Redesigning an antibody Fv against a PABC domain-containing protein

The starting design is an antibody Fv that sits mainly against the C-terminal helix of its target, a PABC domain-containing protein from Glomus cerebriforme (the sequence may be a single domain). All structures and binding effects described here come from computation, and none is measured.

Target: MTLSPKERSLCLFNEQYLNKKIIEADAALKFANTEQYKEIEKFMETLKNKPLNEQKQKLGDRLFPKIKNLGLKSATASKVTIKLLDTDDLYELAYSMDDKEKLQQMVIAATKVIQSKLKV

Starting design: VH: EVKLEESGGGLVQAGGSMKLSCVASGFTLSKHWMNWVRQSPEKGLEWVAEILNKKYDYATHYAESVKGRFSISRDDSRSTVYLQMNNLRAEDTGIYYCTRNQSEKGFAMDYWGQGTSVTVSS VL: DIVLTQSPASLAVSPGQRATISCRPSESDTEFLFKLMNWFQQKPGQPPKLLIYAASELDSGVPARFTGSGSGTDFSLNIHPMEEDDIAMYFCQQLDFALMTFGGGTKLEIK

Predicted complex (target, then binder):
């Protein structure tokens, strides 16, 4: 027994869609179960009820060394750290800062924004 | 299915003006930074201008050779990027490509249009 | 300003052999020290096509015979085994701070 061309095409489309959703869900579950994620969650919980400026200070203390380790000079690393902390989503920043590739993307973007403001 | 289609090139006198357009399809333009890159036999490939997306306040950057004369802009609702070129010079002659950056590829230019030809006569 | 020096300017390689193209960024006083080296292929009458990003990552659909390597001020593109479909111009490109710089290109031909 063989599937028609139409039935075969529909099965392939559904399989591709489901595989994409499974991959996305699997990645989220693996990250949520890592010791890295759990440590960041605990850290952010300690900040939850503090004033925003204190939350930014504490997160910035973690973020700055990681940015500097990408090879930036201290003055530039400080400016980039401040720029990244100017965000609506400190949780996203906190969970992203230990992903080297994601951190590089954020640093590149922040650097371009900083440079555009120096003298357009 | 990603496509970038440039238009608006042609022959123009030195000192003149020209506006290039780049229509994007097959992807969501508003999620990408966009660039113009030009090519000539004398200079090879030369980056011209970049415009970031709305998340980064549409920040722009220009090569020193075109700063003050060229202006990059975008209209995300029309999926279109523009390059306004003023006070054109002979050295601006070349093929102008529209290209996009992909953040997940270190902002590499992963798709290029076919280009539009600009010839600046003296 | 960063200059990317590609060498050789022209290279002829027999099918099945190895082609090696070098890209050397000039040293400059910059605030942004890591380098994102990209490689592009351009065939006659076509726009450039991304081959390799971040020095060594193959773009989707690029054959495994293309290999990027290097760091600092010494980067290379290797093609092994060389095929006739690989006849093209090759360009390196680097993000340096807020600027993007291209190398002068290398013409690759069949010997």
């Amino acid at each position: 027994m063989t599937l028609s061309p139409k039935e075969r095409s529909l099965c392939l489309f559904n399989e591709q869609y489901l595989n994409k959703k499974i991959i996305e869900a699997d990645a989220a579950l693996k990250f949520a179960n890592t010791e890295q994620y759990k440590e960041i969650e605990k850290f952010m919980e300690t900040l939850k009820n503090k004033p925003l400026n204190e939350q930014k200070q504490k997160l910035g203390d973690r973020l700055f060394p990681k940015i500097k380790n990408l090879g930036l000079k201290s003055a530039t690393a400080s400016k980039v750290t401040i720029k990244l902390l100017d965000t609506d989503d400190l949780y996203e920043l906190a969970y992203s800062m230990d992903d080297k590739e994601k951190l590089q993307q954020m640093v590149i973007a922040a650097t371009k924004v900083i440079q555009s403001k120096l003298k357009v | 299915e990603v496509k970038l289609e440039e238009s608006g090139g042609g022959l123009v006198q030195a000192g003149g003006s020209m506006k290039l357009s780049c229509v994007a399809s097959g992807f969501t333009l508003s999620k990408h930074w966009m660039n113009w890159v030009r090519q000539s036999p004398e200079k090879g490939l030369e980056w011209v201008a970049e415009i970031l997306n709305k998340k980064y306040d549409y920040a722009t950057h220009y090569a020193e050779s075109v700063k003050g004369r060229f202006s990059i802009s975008r209209d995300d609702s029309r999926s279109t990027v523009y390059l306004q070129m003023n006070n054109l010079r002979a050295e601006d002659t070349g093929i102008y490509y529209c290209t996009r950056n992909q953040s997940e590829k270190g902002f590499a230019m992963d798709y290029w249009g076919q280009g539009t030809s600009v010839t600046v006569s003296s | 300003d960063i200059v990317l020096t590609q060498s050789p300017a022209s290279l002829a390689v027999s099918p099945g052999q190895r082609a090696t193209i070098s890209c050397r960024p000039s040293e400059s006083d910059t605030e942004f020290l890591f380098k994102l080296m990209n490689w592009f292929q351009q065939k006659p009458g076509q726009p450039p096509k991304l081959l390799i990003y971040a020095a060594s990552e193959l773009d989707s659909g690029v054959p495994a015979r293309f290999t990027g390597s290097g760091s600092g001020t010494d980067f290379s593109l290797n093609i092994h085994p060389m095929e006739e479909d690989d006849i093209a111009m090759y360009f390196c490109q680097q993000l340096d701070f807020a600027l993007m710089t291209f190398g002068g290109g290398t013409k690759l031909e069949i010997k």

Numbering runs sequentially along each chain rather than following an antibody scheme. Binder residues are marked VH or VL, and unmarked residues belong to the target.

At the start, K112 forms a salt bridge with VH E50 and lies against VH W33, VH L52 and VH H61. Nearby I108 touches VH W33, VH F107, VL F32 and VL F34. Toward the edges, VH Y56 covers A109 and V113, VL E31 hydrogen-bonds to T76, and CDR-L3 rests on Q115. Each variant is built on and compared with the template, the best design so far.

Q: What happens when VH W33F, VH Y56N and VL F32L are made together?

A: Predicted affinity increases, and this variant becomes the template. All three side chains shrink. VH F33 keeps A109 and K112 but leaves I108, VH N56 keeps only V113, and VL L32 gives up I108 with no steady replacement. Meanwhile, VL D29 and VL E31 gain hydrogen bonds to K73, and VH S103 trades its hydrogen bond to Q105 for packing. Less bulk may let CDR-L1 settle against the target, but no single substitution can take the credit.

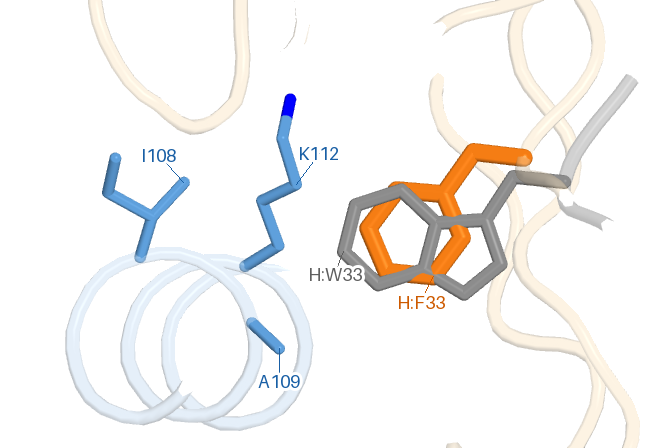
VH W33F beside I108, A109 and K112, with the old side chain gray, the new one orange and target residues blue. In every panel, a dashed line is a polar contact in that particular model; only those that persist from model to model count as bonds in the text.

Q: How does the combination of VH L52E, VL F34L and VL F97W fare?

A: It is far less likely to bind, by the model. In the template, VH L52 lies along K112, VL F34 contacts L72 and I108, and VL F97 contacts T111 and Q115. The variant cannot be placed reliably on the target, so its contacts are unknown and the cause cannot be narrowed to one substitution.

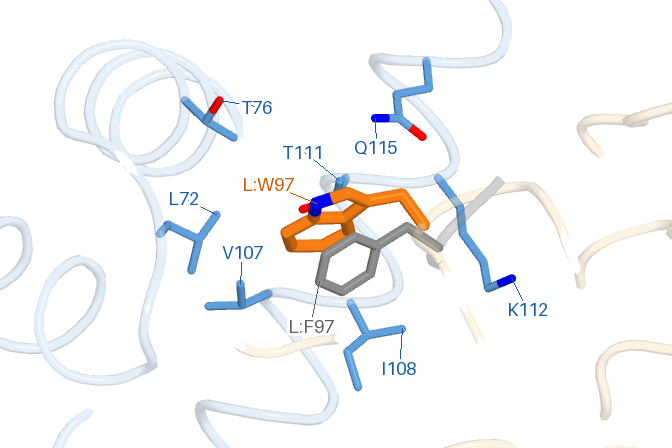
VL F97W, laid onto the template's pose, with L72, T76, V107, I108, T111, K112 and Q115.

Q: What does VL E31D do in CDR-L1?

A: Predicted affinity is essentially unchanged, so the template stays. The shorter acid loses contact with L72 but still hydrogen-bonds to T76 and the K73 backbone. Either length appears to serve here.

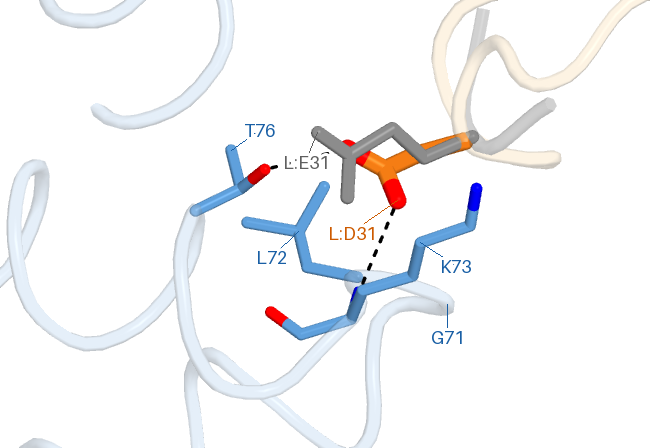
VL E31D with G71, L72, K73 and T76.

Q: And VL L36M, further along that loop?

A: The variant is predicted to bind about as well, and is not kept. The leucine only grazes Q104 and I108, and the methionine makes no lasting contact, which suggests a peripheral position. VL D29 loses its bond to K73 without evident cost.

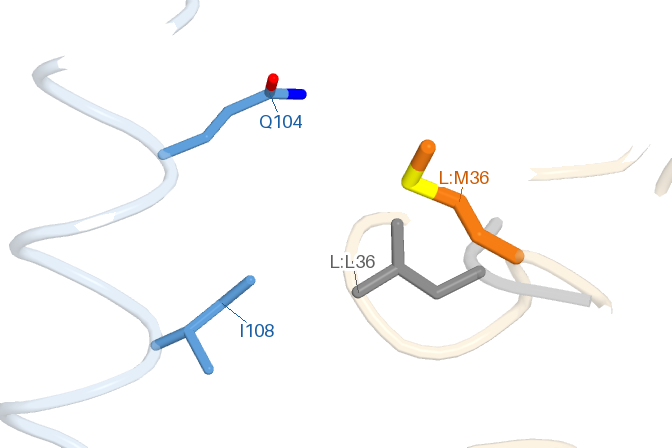
VL L36M with Q104 and I108.

Q: What comes of VH D57E in CDR-H2?

A: The design is predicted to bind better and becomes the template. The aspartate hardly reaches K83 and V113, whereas the glutamate forms salt bridges with K83 and K117. Its extra methylene probably brings the same negative charge within range of both lysines. VH A59 also gains contact with V113 and VH H61 with Q115, while VL D29 lets go of K73.

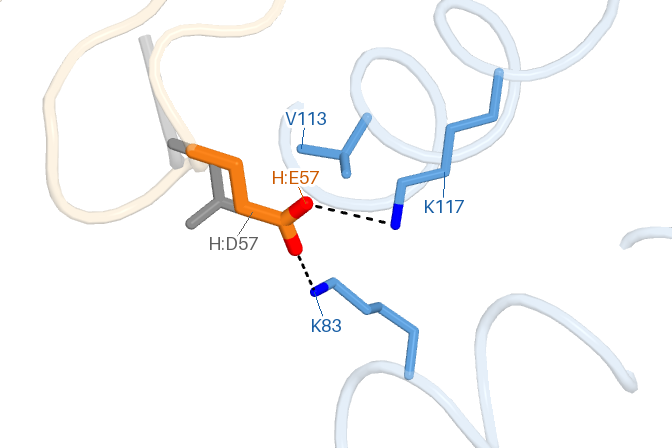
VH D57E with K83, V113 and K117.

Q: What is the effect of VH G106F in CDR-H3?

A: Predicted affinity holds level, and the glycine stays. It has no steady target contact, while the new ring lies against E101, Q104, Q105 and I108. VL L36 and VL A98 gain contacts too, though VH S103 leaves Q105. The contacts do not explain why this added surface brings no benefit.

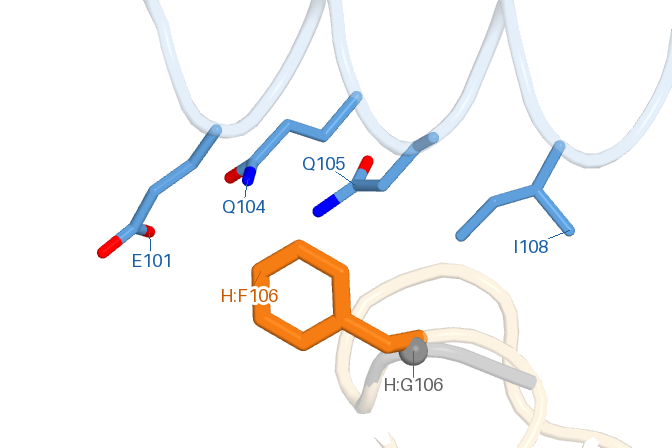
VH G106F with E101, Q104, Q105 and I108, the template laid onto the variant's pose.

Q: How do VL L33Q, VL F34Y and VL L36N perform together?

A: By the model, binding is about as likely as before, and the template stands. VL L33 exchanges its hydrophobic contacts with L70, L72 and V107 for a glutamine against G71. VL F34 leaves V107 and I108, its tyrosine replacement only brushing L70 and Q104, and VL N36 remains marginal. VL F97 picks up I108, which may partly compensate for the more polar loop.

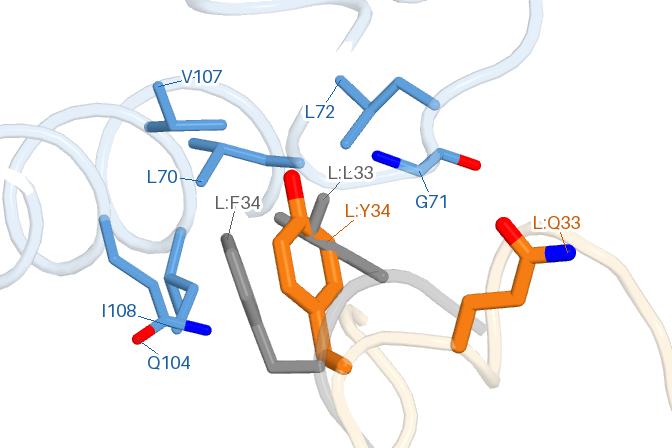
VL F34Y and VL L33Q with L70, G71, L72, Q104, V107 and I108.

Q: What follows from VH F107Y in CDR-H3?

A: Predicted affinity increases, making this the new template. The ring still rests on Q105 and I108, and the tyrosine adds a hydrogen bond to the Q105 backbone. The hydroxyl thus seems to find a polar partner without sacrificing packing. A backbone-to-backbone hydrogen bond also appears between VL L32 and G71, and may contribute.

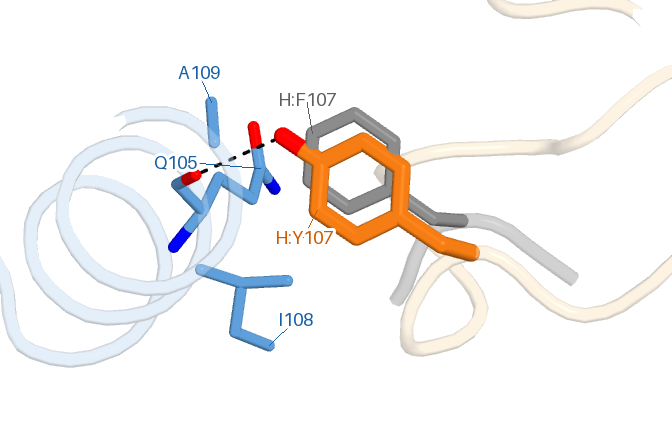
VH F107Y with Q105, I108 and A109.

Q: What happens with VH N56R, VL E31V and VL L33Y?

A: The variant is predicted to bind far worse and is dropped. Valine cannot make the side-chain hydrogen bonds of VL E31, and steady contact there disappears. VL Y33 keeps L70 and L72 but loses Q104, V107 and I108. VH R56 still touches V113, yet neighboring VH E57 loses V113 and both salt bridges. New contacts from VL L95 to I108 and VL A98 to K112 evidently fall short. Any of the substitutions could be responsible.

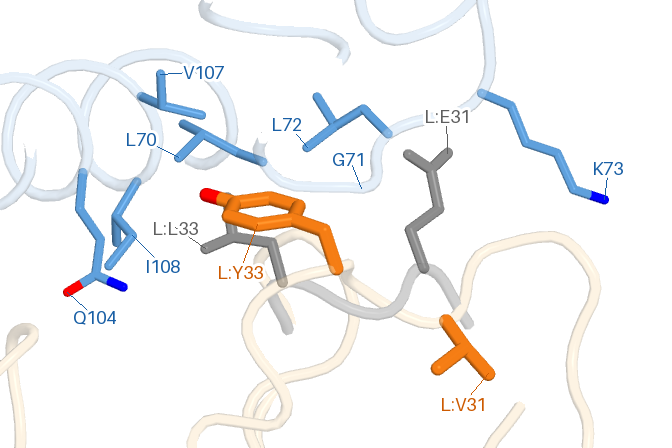
VL L33Y and VL E31V with L70, G71, L72, K73, Q104, V107 and I108.

Q: What does VH N56V do alone?

A: Predicted affinity decreases sharply, so the asparagine stays. Valine touches V113 just as asparagine does, but VH E57 again loses K83, K117 and V113. Since this accompanies both arginine and valine, charge alone is an unlikely cause. Asparagine may instead allow a loop shape that aims the glutamate at the lysines.

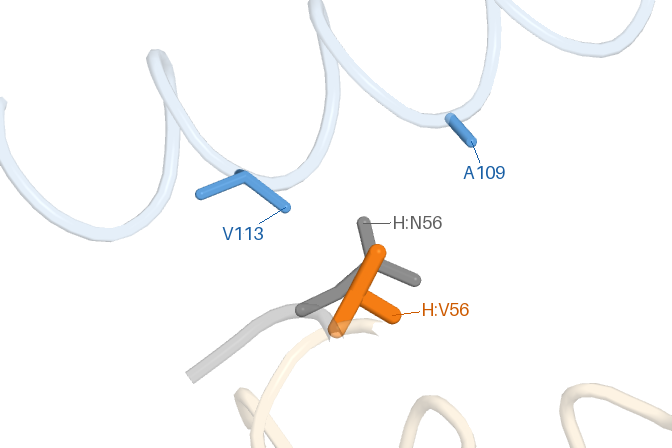
VH N56V with A109 and V113.

Q: How does VL L32R fare?

A: It is less likely to bind, by the model, and is not kept. The leucine lies against G71 and bonds to it through the backbone, while the arginine holds no steady contact. VL L33 also loses L70, and VH S103 loses Q105. A long, positive side chain near K73 may unsettle the loop.

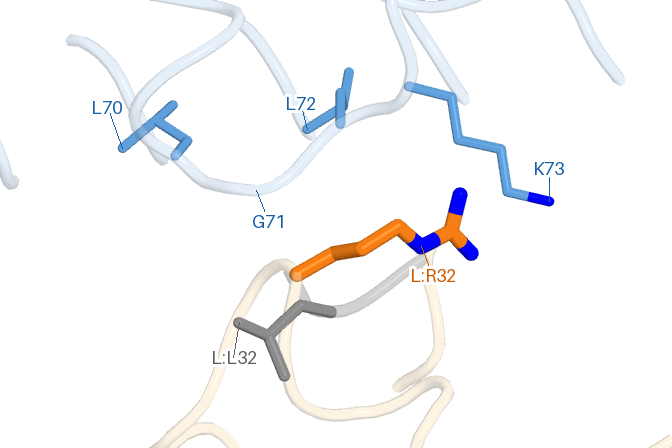
VL L32R with L70, G71, L72 and K73.

Q: What is the result of VH E50W in CDR-H2?

A: Predicted affinity falls steeply, and the template is retained. The glutamate packs against K112 and pairs with its charge, whereas the tryptophan variant yields no trustworthy binding arrangement. A bulky, neutral ring probably leaves the lysine without its countercharge and may crowd it.

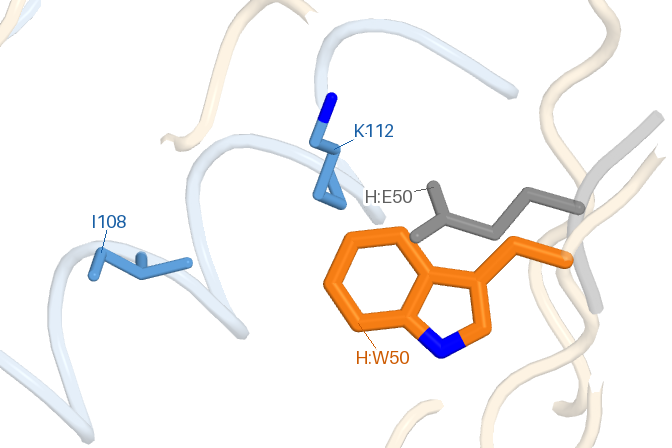
VH E50W with I108 and K112.

Q: What about VH E50Y at the same position?

A: This too is predicted to bind far worse and is set aside. The tyrosine touches K112 and hydrogen-bonds to its backbone and to Q115, and VL F97 gains I108. However, the salt bridge is gone, VH H61 loses its hold on K112, and VH E57 leaves V113. Both aromatic replacements suggest that the negative charge is hard to do without.

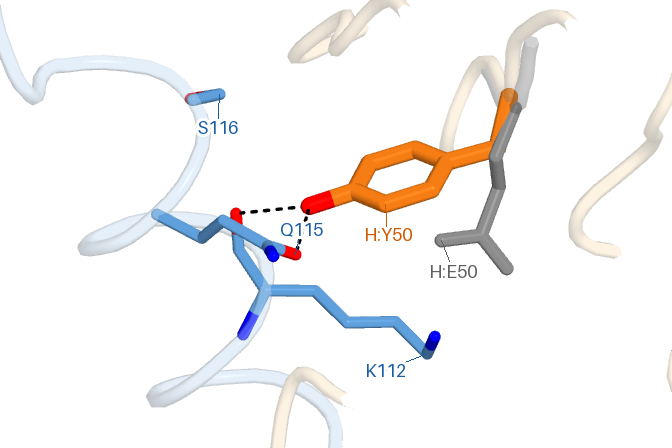
VH E50Y with K112, Q115 and S116, the template laid onto the variant's pose.

Q: What does VH S103P do in CDR-H3?

A: Predicted affinity shows no real change, and the serine stays. Both residues rest against Q105, so the serine hydroxyl seems dispensable and the loop apparently accommodates proline's rigidity.

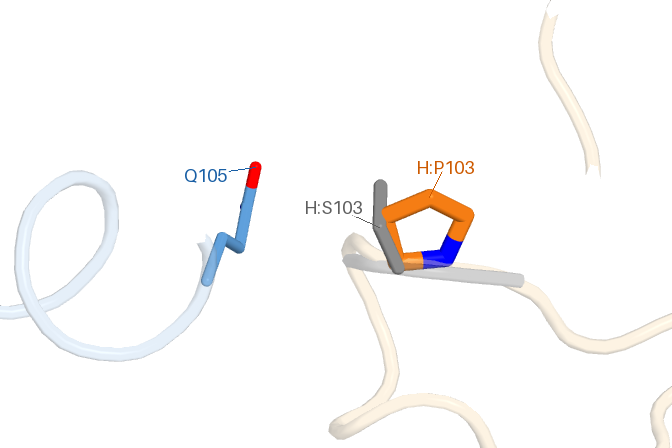
VH S103P with Q105.

Q: What comes of VH F33I in CDR-H1?

A: By the model, the variant is much less likely to bind, so the phenylalanine stays. Isoleucine keeps K112 but loses A109, which both phenylalanine and the original tryptophan reach. A flat aromatic ring probably fits this part of the helix better than a branched aliphatic chain.

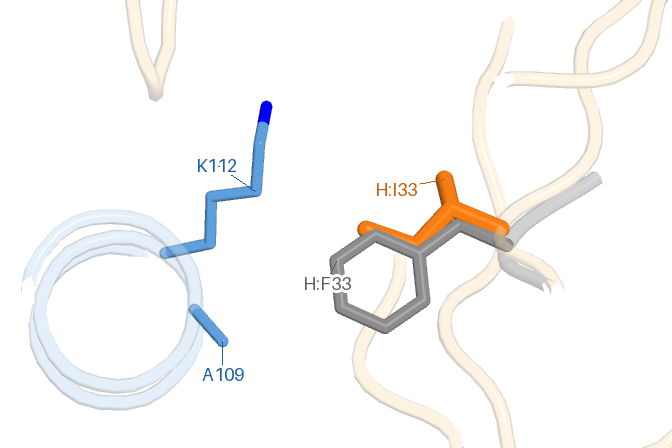
VH F33I with A109 and K112.

The best design overall carries VH W33F, VH Y56N, VH D57E, VH F107Y and VL F32L. It is predicted to bind far better than the start, although its modelled interface is only moderately certain.

Final design: VH: EVKLEESGGGLVQAGGSMKLSCVASGFTLSKHFMNWVRQSPEKGLEWVAEILNKKNEYATHYAESVKGRFSISRDDSRSTVYLQMNNLRAEDTGIYYCTRNQSEKGYAMDYWGQGTSVTVSS VL: DIVLTQSPASLAVSPGQRATISCRPSESDTELLFKLMNWFQQKPGQPPKLLIYAASELDSGVPARFTGSGSGTDFSLNIHPMEEDDIAMYFCQQLDFALMTFGGGTKLEIK

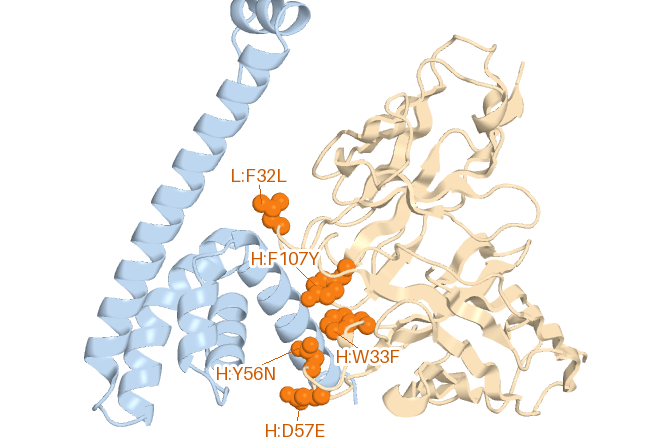
The final complex, with the target pale blue, the binder pale orange and side chains that differ from the start as orange spheres.

What does this target want from a binder? The predictions favor meeting its lysines with well-placed acids: VH E50 for K112, and the longer reach of glutamate at VH 57 for K83 and K117, with asparagine beside it at VH 56. Along the helix, they favor an aromatic ring at VH 33 over A109 and K112, and tyrosine at VH 107 to cover I108 and bond to the Q105 backbone. At the target loop from G71 to K73, they favor leucine over arginine at VL 32 and accept either acid at VL 31.

There appears to be latitude at VH 103, VH 106 and VL 36, though none of the changes there improves predicted affinity. The predictions argue against aromatics at VH 50, isoleucine at VH 33, valine at VH 56, and changing VH L52, VL F34 and VL F97 together as tried here. Above all, they favor protecting the salt bridges over simply adding contact surface.